# Fitting a nanobody to a RICIN domain-containing protein

A lone aspartate supplies the only charge in a tyrosine-rich patch, built mostly from loops, on the RICIN domain-containing protein of Streptomyces prunicolor. This protein is the target, and the binder is a nanobody. All structures and binding effects here are predicted by computation, not measured.

Target sequence: MTYYQYQLFYYSKCLDVAGQANGSIVQQYTCNGTVNQQWSPRATDSGYFQMVVASSGRCMEVVNSSQDNYAVLQINDCNGGYNQQWTTRSSTRSNWPLLVARHSGKCLTPYNFSSVDRAQMMQYTCISDATYMQWNRS

Starting nanobody: QVQLQESGGGLVQPGGSLRLSCAASGDISSALQTGWYRQSPGKQRELVATIFSSGSTIHVYSVKGRFTISRENAKNAWYLQMNSLKPEDTGVYYCHALLDRRSESWGQGTQVTVSS

Co-folded model of the target and the binder:
Amino acid sequence: MTYYQYQLFYYSKCLDVAGQANGSIVQQYTCNGTVNQQWSPRATDSGYFQMVVASSGRCMEVVNSSQDNYAVLQINDCNGGYNQQWTTRSSTRSNWPLLVARHSGKCLTPYNFSSVDRAQMMQYTCISDATYMQWNRS
Amino acid sequence: QVQLQESGGGLVQPGGSLRLSCAASGDISSALQTGWYRQSPGKQRELVATIFSSGSTIHVYSVKGRFTISRENAKNAWYLQMNSLKPEDTGVYYCHALLDRRSESWGQGTQVTVSS
């Protein structure tokens, strides 16, 4: 199983999980190489994948399968729900795709477009040139 | 680099409106994003709104539906129309330009006070 760091273009923070239990917050944090910042895109179907975090083996999801902008993200036991499935979509920046939630078609971004550590992730209407929605996998 | 100057701040009653302007000393047509931040008393500077080179915009949750950002590349300027102002909107408003990933400019700030 291959794990990757996911880094945001603006402010260069990494996708991070605040804890290991179900309901733990998915957030941005200074990149530090720890297991709570290591993610495996586990394929499902039709080009979608689950985002499985190394620290617990749990899946990133949009809380309550919300369709709304500003809905926040957590980890939970992997259950195959479309709110736990993601795909990449090209952005205006080469090699910095958007991460798009399957159930809603919305993009992963920090809550209120925050630049600080521990800002929780949210979904929001995709904007291809938004520096807050452009991710690099390494 | 590019220098930024805010104008249009002031004192206004709750429910009132203000329009902030940012004038840049140079060409902003290729800037990655231009925007507005604010700093309320006792708090950290926070994003208010961003407009990207494509014309797409982002507004933070607390101002969505009340504030509108716009940009005029020909005038090297962008604006924040602030309607339905609330006391919690009080703060110093700074314009900001990100010219590339490592090059940004900030204005000096303009005070907005919404008195109850």
């Amino acid at each position: 199983m291959t794990y990757y760091q996911y880094q945001l273009f603006y402010y260069s923070k990494c996708l991070d999980v605040a804890g290991q239990a179900n309901g733990s917050i998915v957030q941005q944090y200074t990149c530090n190489g720890t297991v709570n910042q290591q993610w495996s895109p586990r394929a499902t179907d039709s080009g979608y994948f689950q985002m499985v975090v190394a620290s617990s083996g749990r899946c990133m999801e949009v809380v309550n399968s919300s369709q709304d902008n500003y809905a926040v993200l957590q980890i939970n036991d992997c259950n195959g729900g479309y709110n736990q499935q993601w795909t990449t979509r090209s952005s205006t920046r080469s090699n910095w795709p958007l991460l798009v939630a399957r159930h809603s078609g919305k993009c992963l971004t920090p809550y209120n477009f925050s630049s600080v550590d521990r800002a929780q992730m949210m979904q929001y209407t995709c904007i291809s040139d938004a520096t807050y929605m452009q991710w690099n996998r390494s | 680099q590019v220098q930024l100057q805010e104008s249009g701040g002031g004192l206004v009653q709750p429910g009132g409106s203000l329009r902030l302007s940012c004038a840049a000393s140079g060409d902003i047509s290729s800037a990655l994003q231009t925007g507005w931040y604010r700093q309320s008393p006792g708090k950290q500077r926070e994003l208010v709104a961003t407009i990207f080179s494509s014309g797409s915009t982002i507004h933070v949750y607390s101002v969505k539906g009340r504030f509108t950002i716009s940009r005029e590349n020909a005038k090297n300027a962008w604006y924040l129309q602030m309607n339905s102002l609330k006391p919690e909107d009080t703060g110093v408003y700074y314009c900001h330009a990100l010219l590339d990933r490592r090059s940004e400019s900030w204005g000096q700030g303009t005070q907005v006070t919404v008195s109850s």

Residues are numbered sequentially along each chain, not by an antibody scheme. Initially, the nanobody's second binding loop, CDR2, sets Phe52, Ser54 and Ile58 against a target surface formed by Phe113, Ile127, Asp129, Ala130 and Tyr132. Its framework and other two binding loops add further contacts. Each mutant is made from, and compared with, the working design, the best one so far.

## Mutant 1

Q: What does p.Ser53His in CDR2 do to the starting design?

A: Computed binding goes up. Ser53 only grazes target Asp129, whereas His53 hydrogen-bonds to it through the backbone, so the benefit may come from loop positioning rather than the ring itself. This mutant becomes the working design.

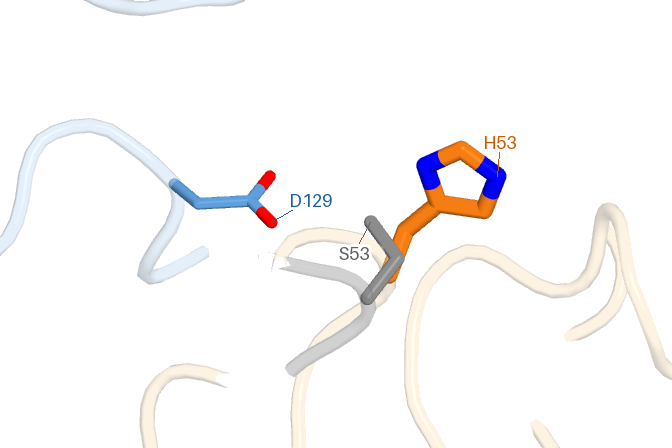
The p.Ser53His swap beside Asp129, with the old side chain gray, the new one orange and the target blue. In every panel, a dashed line is a polar contact in that particular model; only those that persist from model to model count as bonds in the text.

## Mutant 2

Q: How do p.Gln33Glu in CDR1, p.His53Arg in CDR2 and p.Asp100Glu in CDR3 fare together?

A: They come out ahead in the prediction, and all three are carried forward. Position 33 loses its hydrogen bond to target Thr131, Arg53 merely brushes Asp129, and position 100 still has no lasting contact.

The pose shifts, however. Binder Ser56 now meets target Ile127, Ile58 reaches target Tyr124, and the His59 backbone bonds to target Tyr70. Binder Leu32, Tyr37 and Thr50 release target Phe9, Tyr10 and Tyr132, respectively. The new seating may explain the gain, but no single swap can be credited.

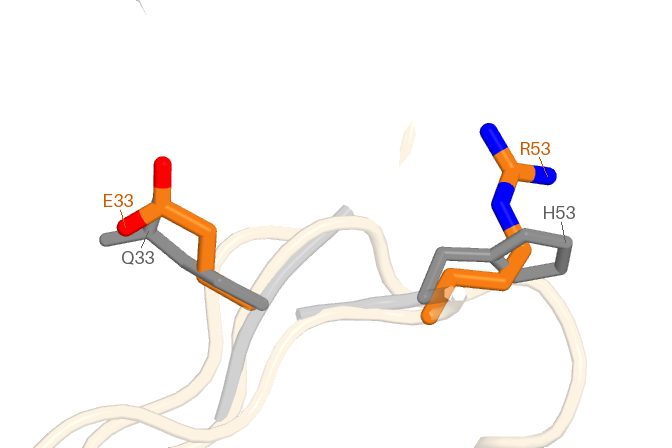
The p.Gln33Glu and p.His53Arg swaps, with the old binder overlaid on the new pose.

## Mutant 3

Q: What happens when p.Glu33Gln restores the original CDR1 residue?

A: The mutant ranks worse, so Glu33 stays. Gln33 lightly touches target Thr131 and Tyr132, where glutamate has no steady partner. Binder Ser54 gains a backbone bond to target Asp129, but His59 loses one to target Tyr124, suggesting that glutamate's advantage is indirect.

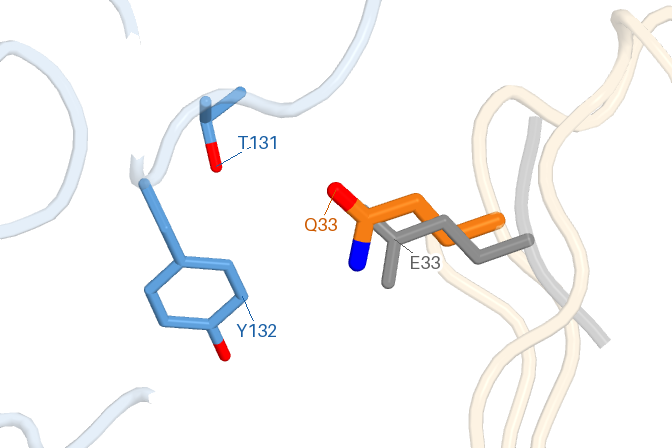
The p.Glu33Gln swap near target Thr131 and Tyr132.

## Mutant 4

Q: What follows from combining p.Arg53His, p.Ser54Asp and p.Ile58Thr in CDR2?

A: The calculation disfavors the combination. Position 53 still only skims target Asp129, while Asp54 replaces a hydrogen bond to that residue with a nearby negative charge. Thr58 keeps isoleucine's three aromatic partners and adds a hydrogen bond to target Tyr132. Charge repulsion is a plausible cause, though it is not isolated here.

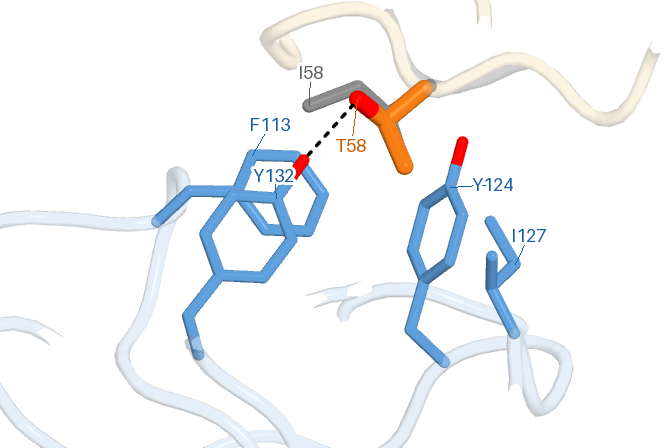
The p.Ile58Thr swap among target Phe113, Tyr124, Ile127 and Tyr132.

## Mutant 5

Q: How does p.Ser54Thr, which adds a methyl group, affect the design?

A: Computed binding goes down sharply. Thr54 keeps serine's hydrogen bond to target Asp129 and also presses against that residue, while binder His59 loses its backbone bond to target Tyr124. The branched side chain may nudge the loop out of place.

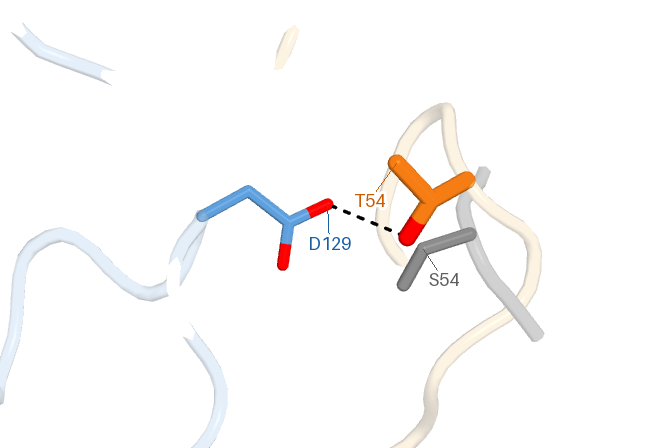
The p.Ser54Thr swap beside target Asp129.

## Mutant 6

Q: Where do the CDR2 swaps p.Phe52Leu, p.Ser56Asn and p.Thr57Val leave the binder?

A: It comes out far behind in the prediction. Leu52 retains contact with target Asp129 and Ala130 but misses Ile127 and Tyr132, which phenylalanine reaches. Positions 56 and 57 keep their previous contacts, making the lost ring the likeliest, though unproven, cause.

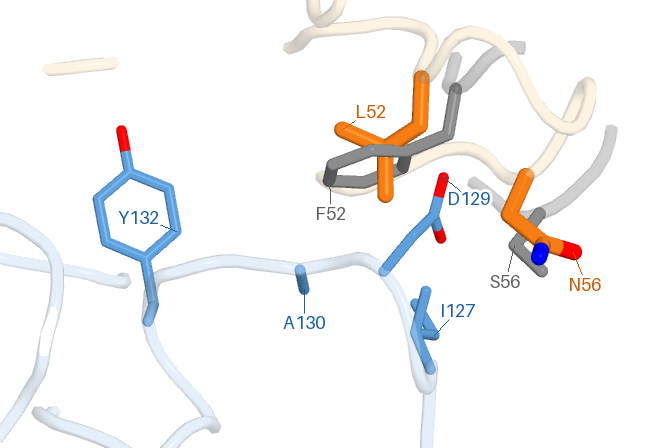
The p.Phe52Leu and p.Ser56Asn swaps with target Ile127, Asp129, Ala130 and Tyr132.

## Mutant 7

Q: What is the effect of p.Ser54Arg, p.Ser56Met and p.Ile58Tyr, which all enlarge CDR2 side chains?

A: The mutant is much less likely to bind, by the model. Arg54 lies against target Thr92 and Asp129 and bonds to Ser128, but bonds to Asp129 only through its backbone. Met56 stays on target Ile127. Tyr58 leaves target Tyr132 and adds Tyr70, Asn112 and Met122.

The pose shifts, and binder His59 loses its bond to target Tyr124. The added bulk seems to create contacts at the expense of overall fit.

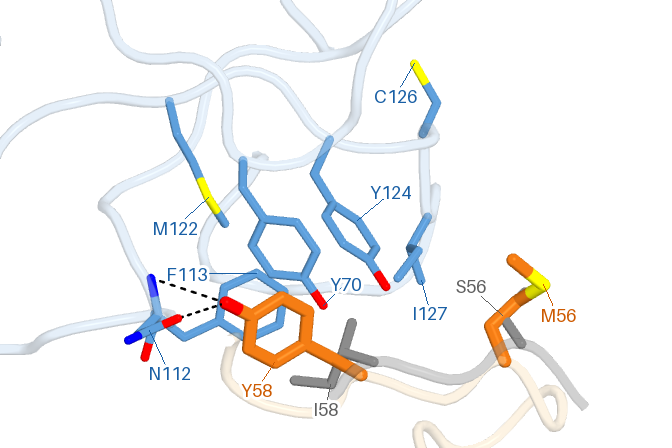
The p.Ile58Tyr and p.Ser56Met swaps amid target Tyr70, Asn112, Phe113, Met122, Tyr124 and Ile127.

## Mutant 8

Q: What comes of giving the ring at position 52 a hydroxyl, with p.Phe52Tyr?

A: The mutant ranks far worse. Tyr52 still meets target Ile127, Asp129 and Ala130, but both it and binder Ile58 lose target Tyr132, and the His59 bond to target Tyr124 disappears. New hydrogen bonds from binder Glu33, Ser54 and Arg101 do not compensate. The hydroxyl probably disturbs a close nonpolar fit.

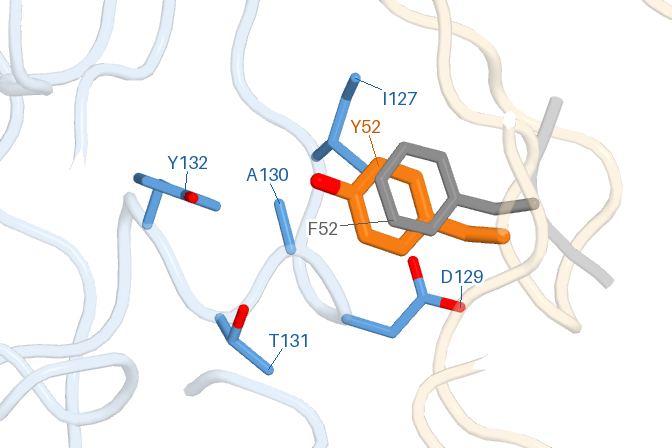
The p.Phe52Tyr swap with target Ile127, Asp129, Ala130, Thr131 and Tyr132.

## Mutant 9

Q: How does the design respond to p.Ile58Asp?

A: The calculation strongly disfavors it. Ile58 nestles against target Phe113, Tyr124 and Tyr132, whereas the aspartate mutant cannot be placed reliably. Its contacts are therefore unknown, but burying a carboxylate among aromatic rings would be expected to carry a steep cost in lost hydration.

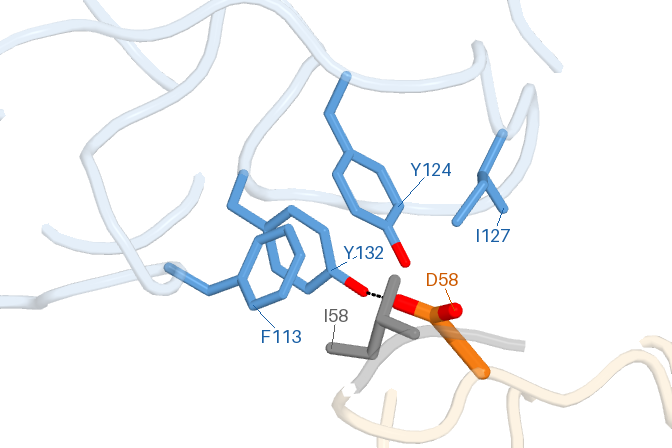
The p.Ile58Asp swap with target Phe113, Tyr124, Ile127 and Tyr132.

## Mutant 10

Q: What do p.Phe52Trp, p.Ser56Gln and p.Ile58Gly do in combination?

A: Computed binding goes down. Trp52 trades target Tyr132 for Phe113, and Gln56 keeps target Ile127 while bonding to the Cys126 backbone. Gly58 scarcely reaches the aromatic patch. The larger ring and new hydrogen bonds to target Thr131 and Asp129 may partly offset the missing isoleucine, but the effects cannot be separated.

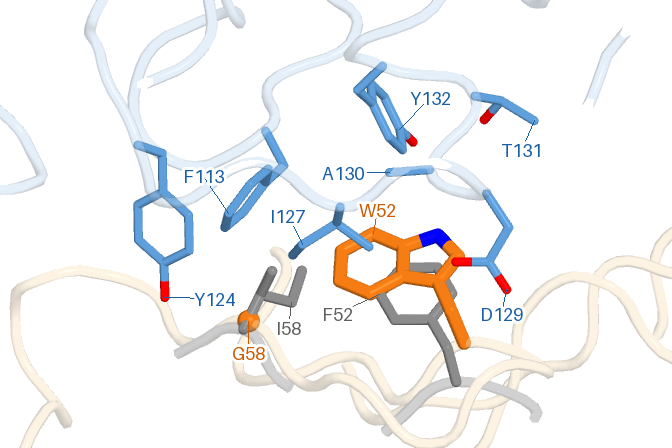
The p.Phe52Trp and p.Ile58Gly swaps near target Phe113, Tyr124, Ile127, Asp129 and Tyr132.

## Mutant 11

Q: What is the result of p.Phe52Asp?

A: The mutant falls far behind in the prediction, and no trustworthy pose emerges. The swap removes the ring that spans target Ile127, Asp129, Ala130 and Tyr132. It would also put an acid near Asp129, so lost packing and repulsion may both contribute.

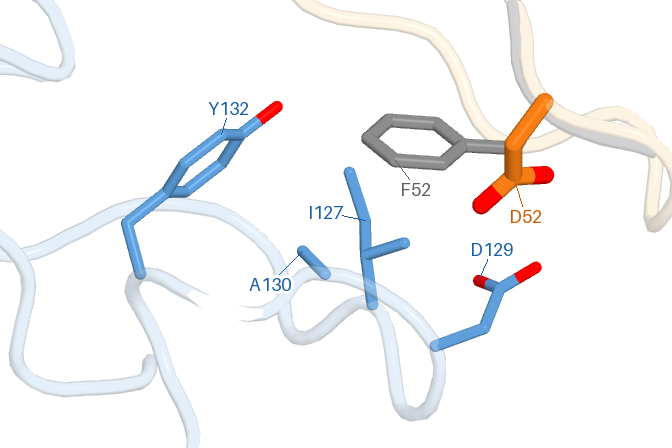
The p.Phe52Asp mutant overlaid on the earlier pose, with target Ile127, Asp129, Ala130 and Tyr132.

## Mutant 12

Q: What happens when p.Ser56Gly removes a CDR2 side chain?

A: The mutant is more likely to bind, by the model, and becomes the working design. Contact with target Ile127 fades, but binder Ser54 adds a backbone hydrogen bond to target Asp129 alongside its side-chain bond. Glycine allows backbone angles that other residues resist, which may let the loop settle around the aspartate.

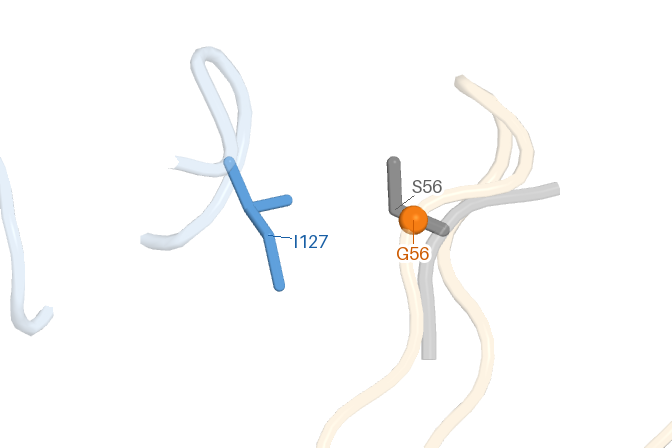
The p.Ser56Gly swap beside target Ile127.

## Mutant 13

Q: With Gly56 in place, how does p.Phe52Ser fare?

A: Computed binding drops steeply. Ser52 hydrogen-bonds to target Asp129 but gives up the ring's broad contact, and binder His59 loses its bond to target Tyr124. Binder Arg102 picks up target Phe9, yet these additions apparently cannot replace the buried nonpolar surface.

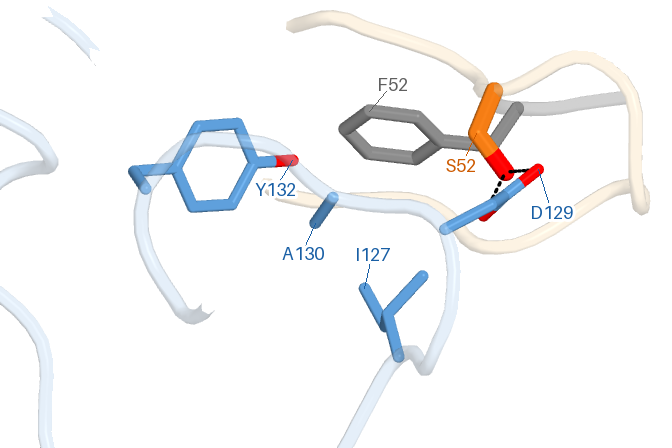
The p.Phe52Ser swap with target Ile127, Asp129, Ala130 and Tyr132.

## Mutant 14

Q: How does a mutant carrying p.Phe52Leu, p.Ser54Val and p.Thr57His compare?

A: It ranks far worse and adopts a different pose. Leu52 moves to target Phe113 and Tyr124, Val54 leaves target Asp129 for Tyr10, Phe113 and Tyr132, and His57 loses even threonine's faint contacts. Removing both the ring and the serine hydroxyl plausibly unmoors the loop.

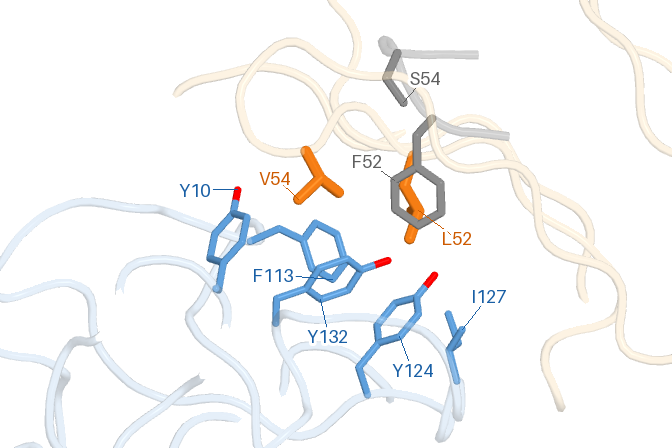
The p.Phe52Leu and p.Ser54Val swaps, with the old binder overlaid on the new pose, near target Tyr10, Phe113, Tyr124 and Tyr132.

## Mutant 15

Q: What does removing a positive charge with p.Arg53Met do?

A: Computed binding is about unchanged, and Arg53 stays. Both residues only graze target Asp129, which suggests that arginine gains little from the neighboring opposite charge.

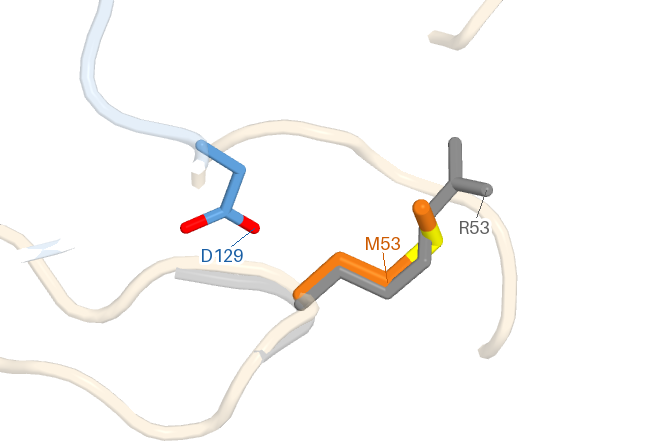
The p.Arg53Met swap near target Asp129.

## Mutant 16

Q: What is the outcome of p.Ile58Glu?

A: The mutant is far less likely to bind, by the model. Isoleucine's fit against target Phe113, Tyr124 and Tyr132 gives way to an uncertain pose. As with aspartate, the aromatic patch appears to reject a negative charge, even on a longer side chain.

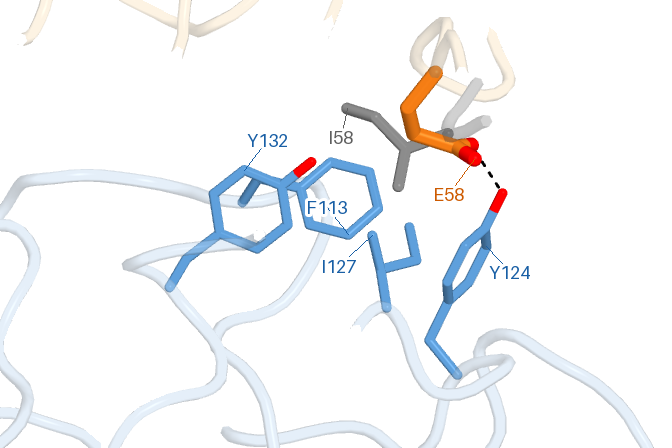
The p.Ile58Glu swap with target Phe113, Tyr124, Ile127 and Tyr132.

## What this target wants

The best design is mutant 12, which ranks far better than the start and has a confidently predicted interface. It carries p.Gln33Glu, p.Ser53Arg, p.Ser56Gly and p.Asp100Glu.

Final nanobody: QVQLQESGGGLVQPGGSLRLSCAASGDISSALETGWYRQSPGKQRELVATIFRSGGTIHVYSVKGRFTISRENAKNAWYLQMNSLKPEDTGVYYCHALLERRSESWGQGTQVTVSS

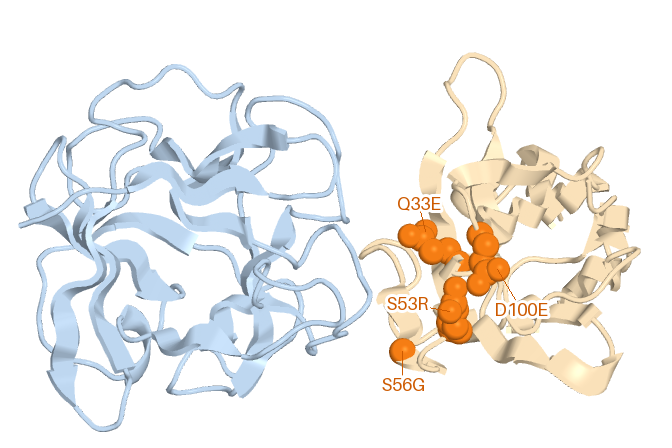
The final complex, with the target pale blue, the binder pale orange and side chains that differ from the start as orange spheres.

The predictions favor two nonpolar anchors in CDR2: a plain phenyl ring at 52, spanning target Ile127, Asp129, Ala130 and Tyr132, and isoleucine at 58, against target Phe113, Tyr124 and Tyr132. Between them, they favor a small serine at 54, bonded to target Asp129, and glycine at 56. Glutamate is preferred to glutamine at 33, while 53 accepts arginine or methionine.

Around this core, the binder's His59 backbone bonds to target Tyr70 and Tyr124. Framework residues Leu47, Val60, Tyr61 and Lys64 together cover target Phe113, Asn112 and Tyr70.

The calculations disfavor acids at 52 or 58, tyrosine or serine at 52, and threonine at 54. An acid at 54 and extra bulk across CDR2 also look unfavorable, though that evidence comes only from combined swaps.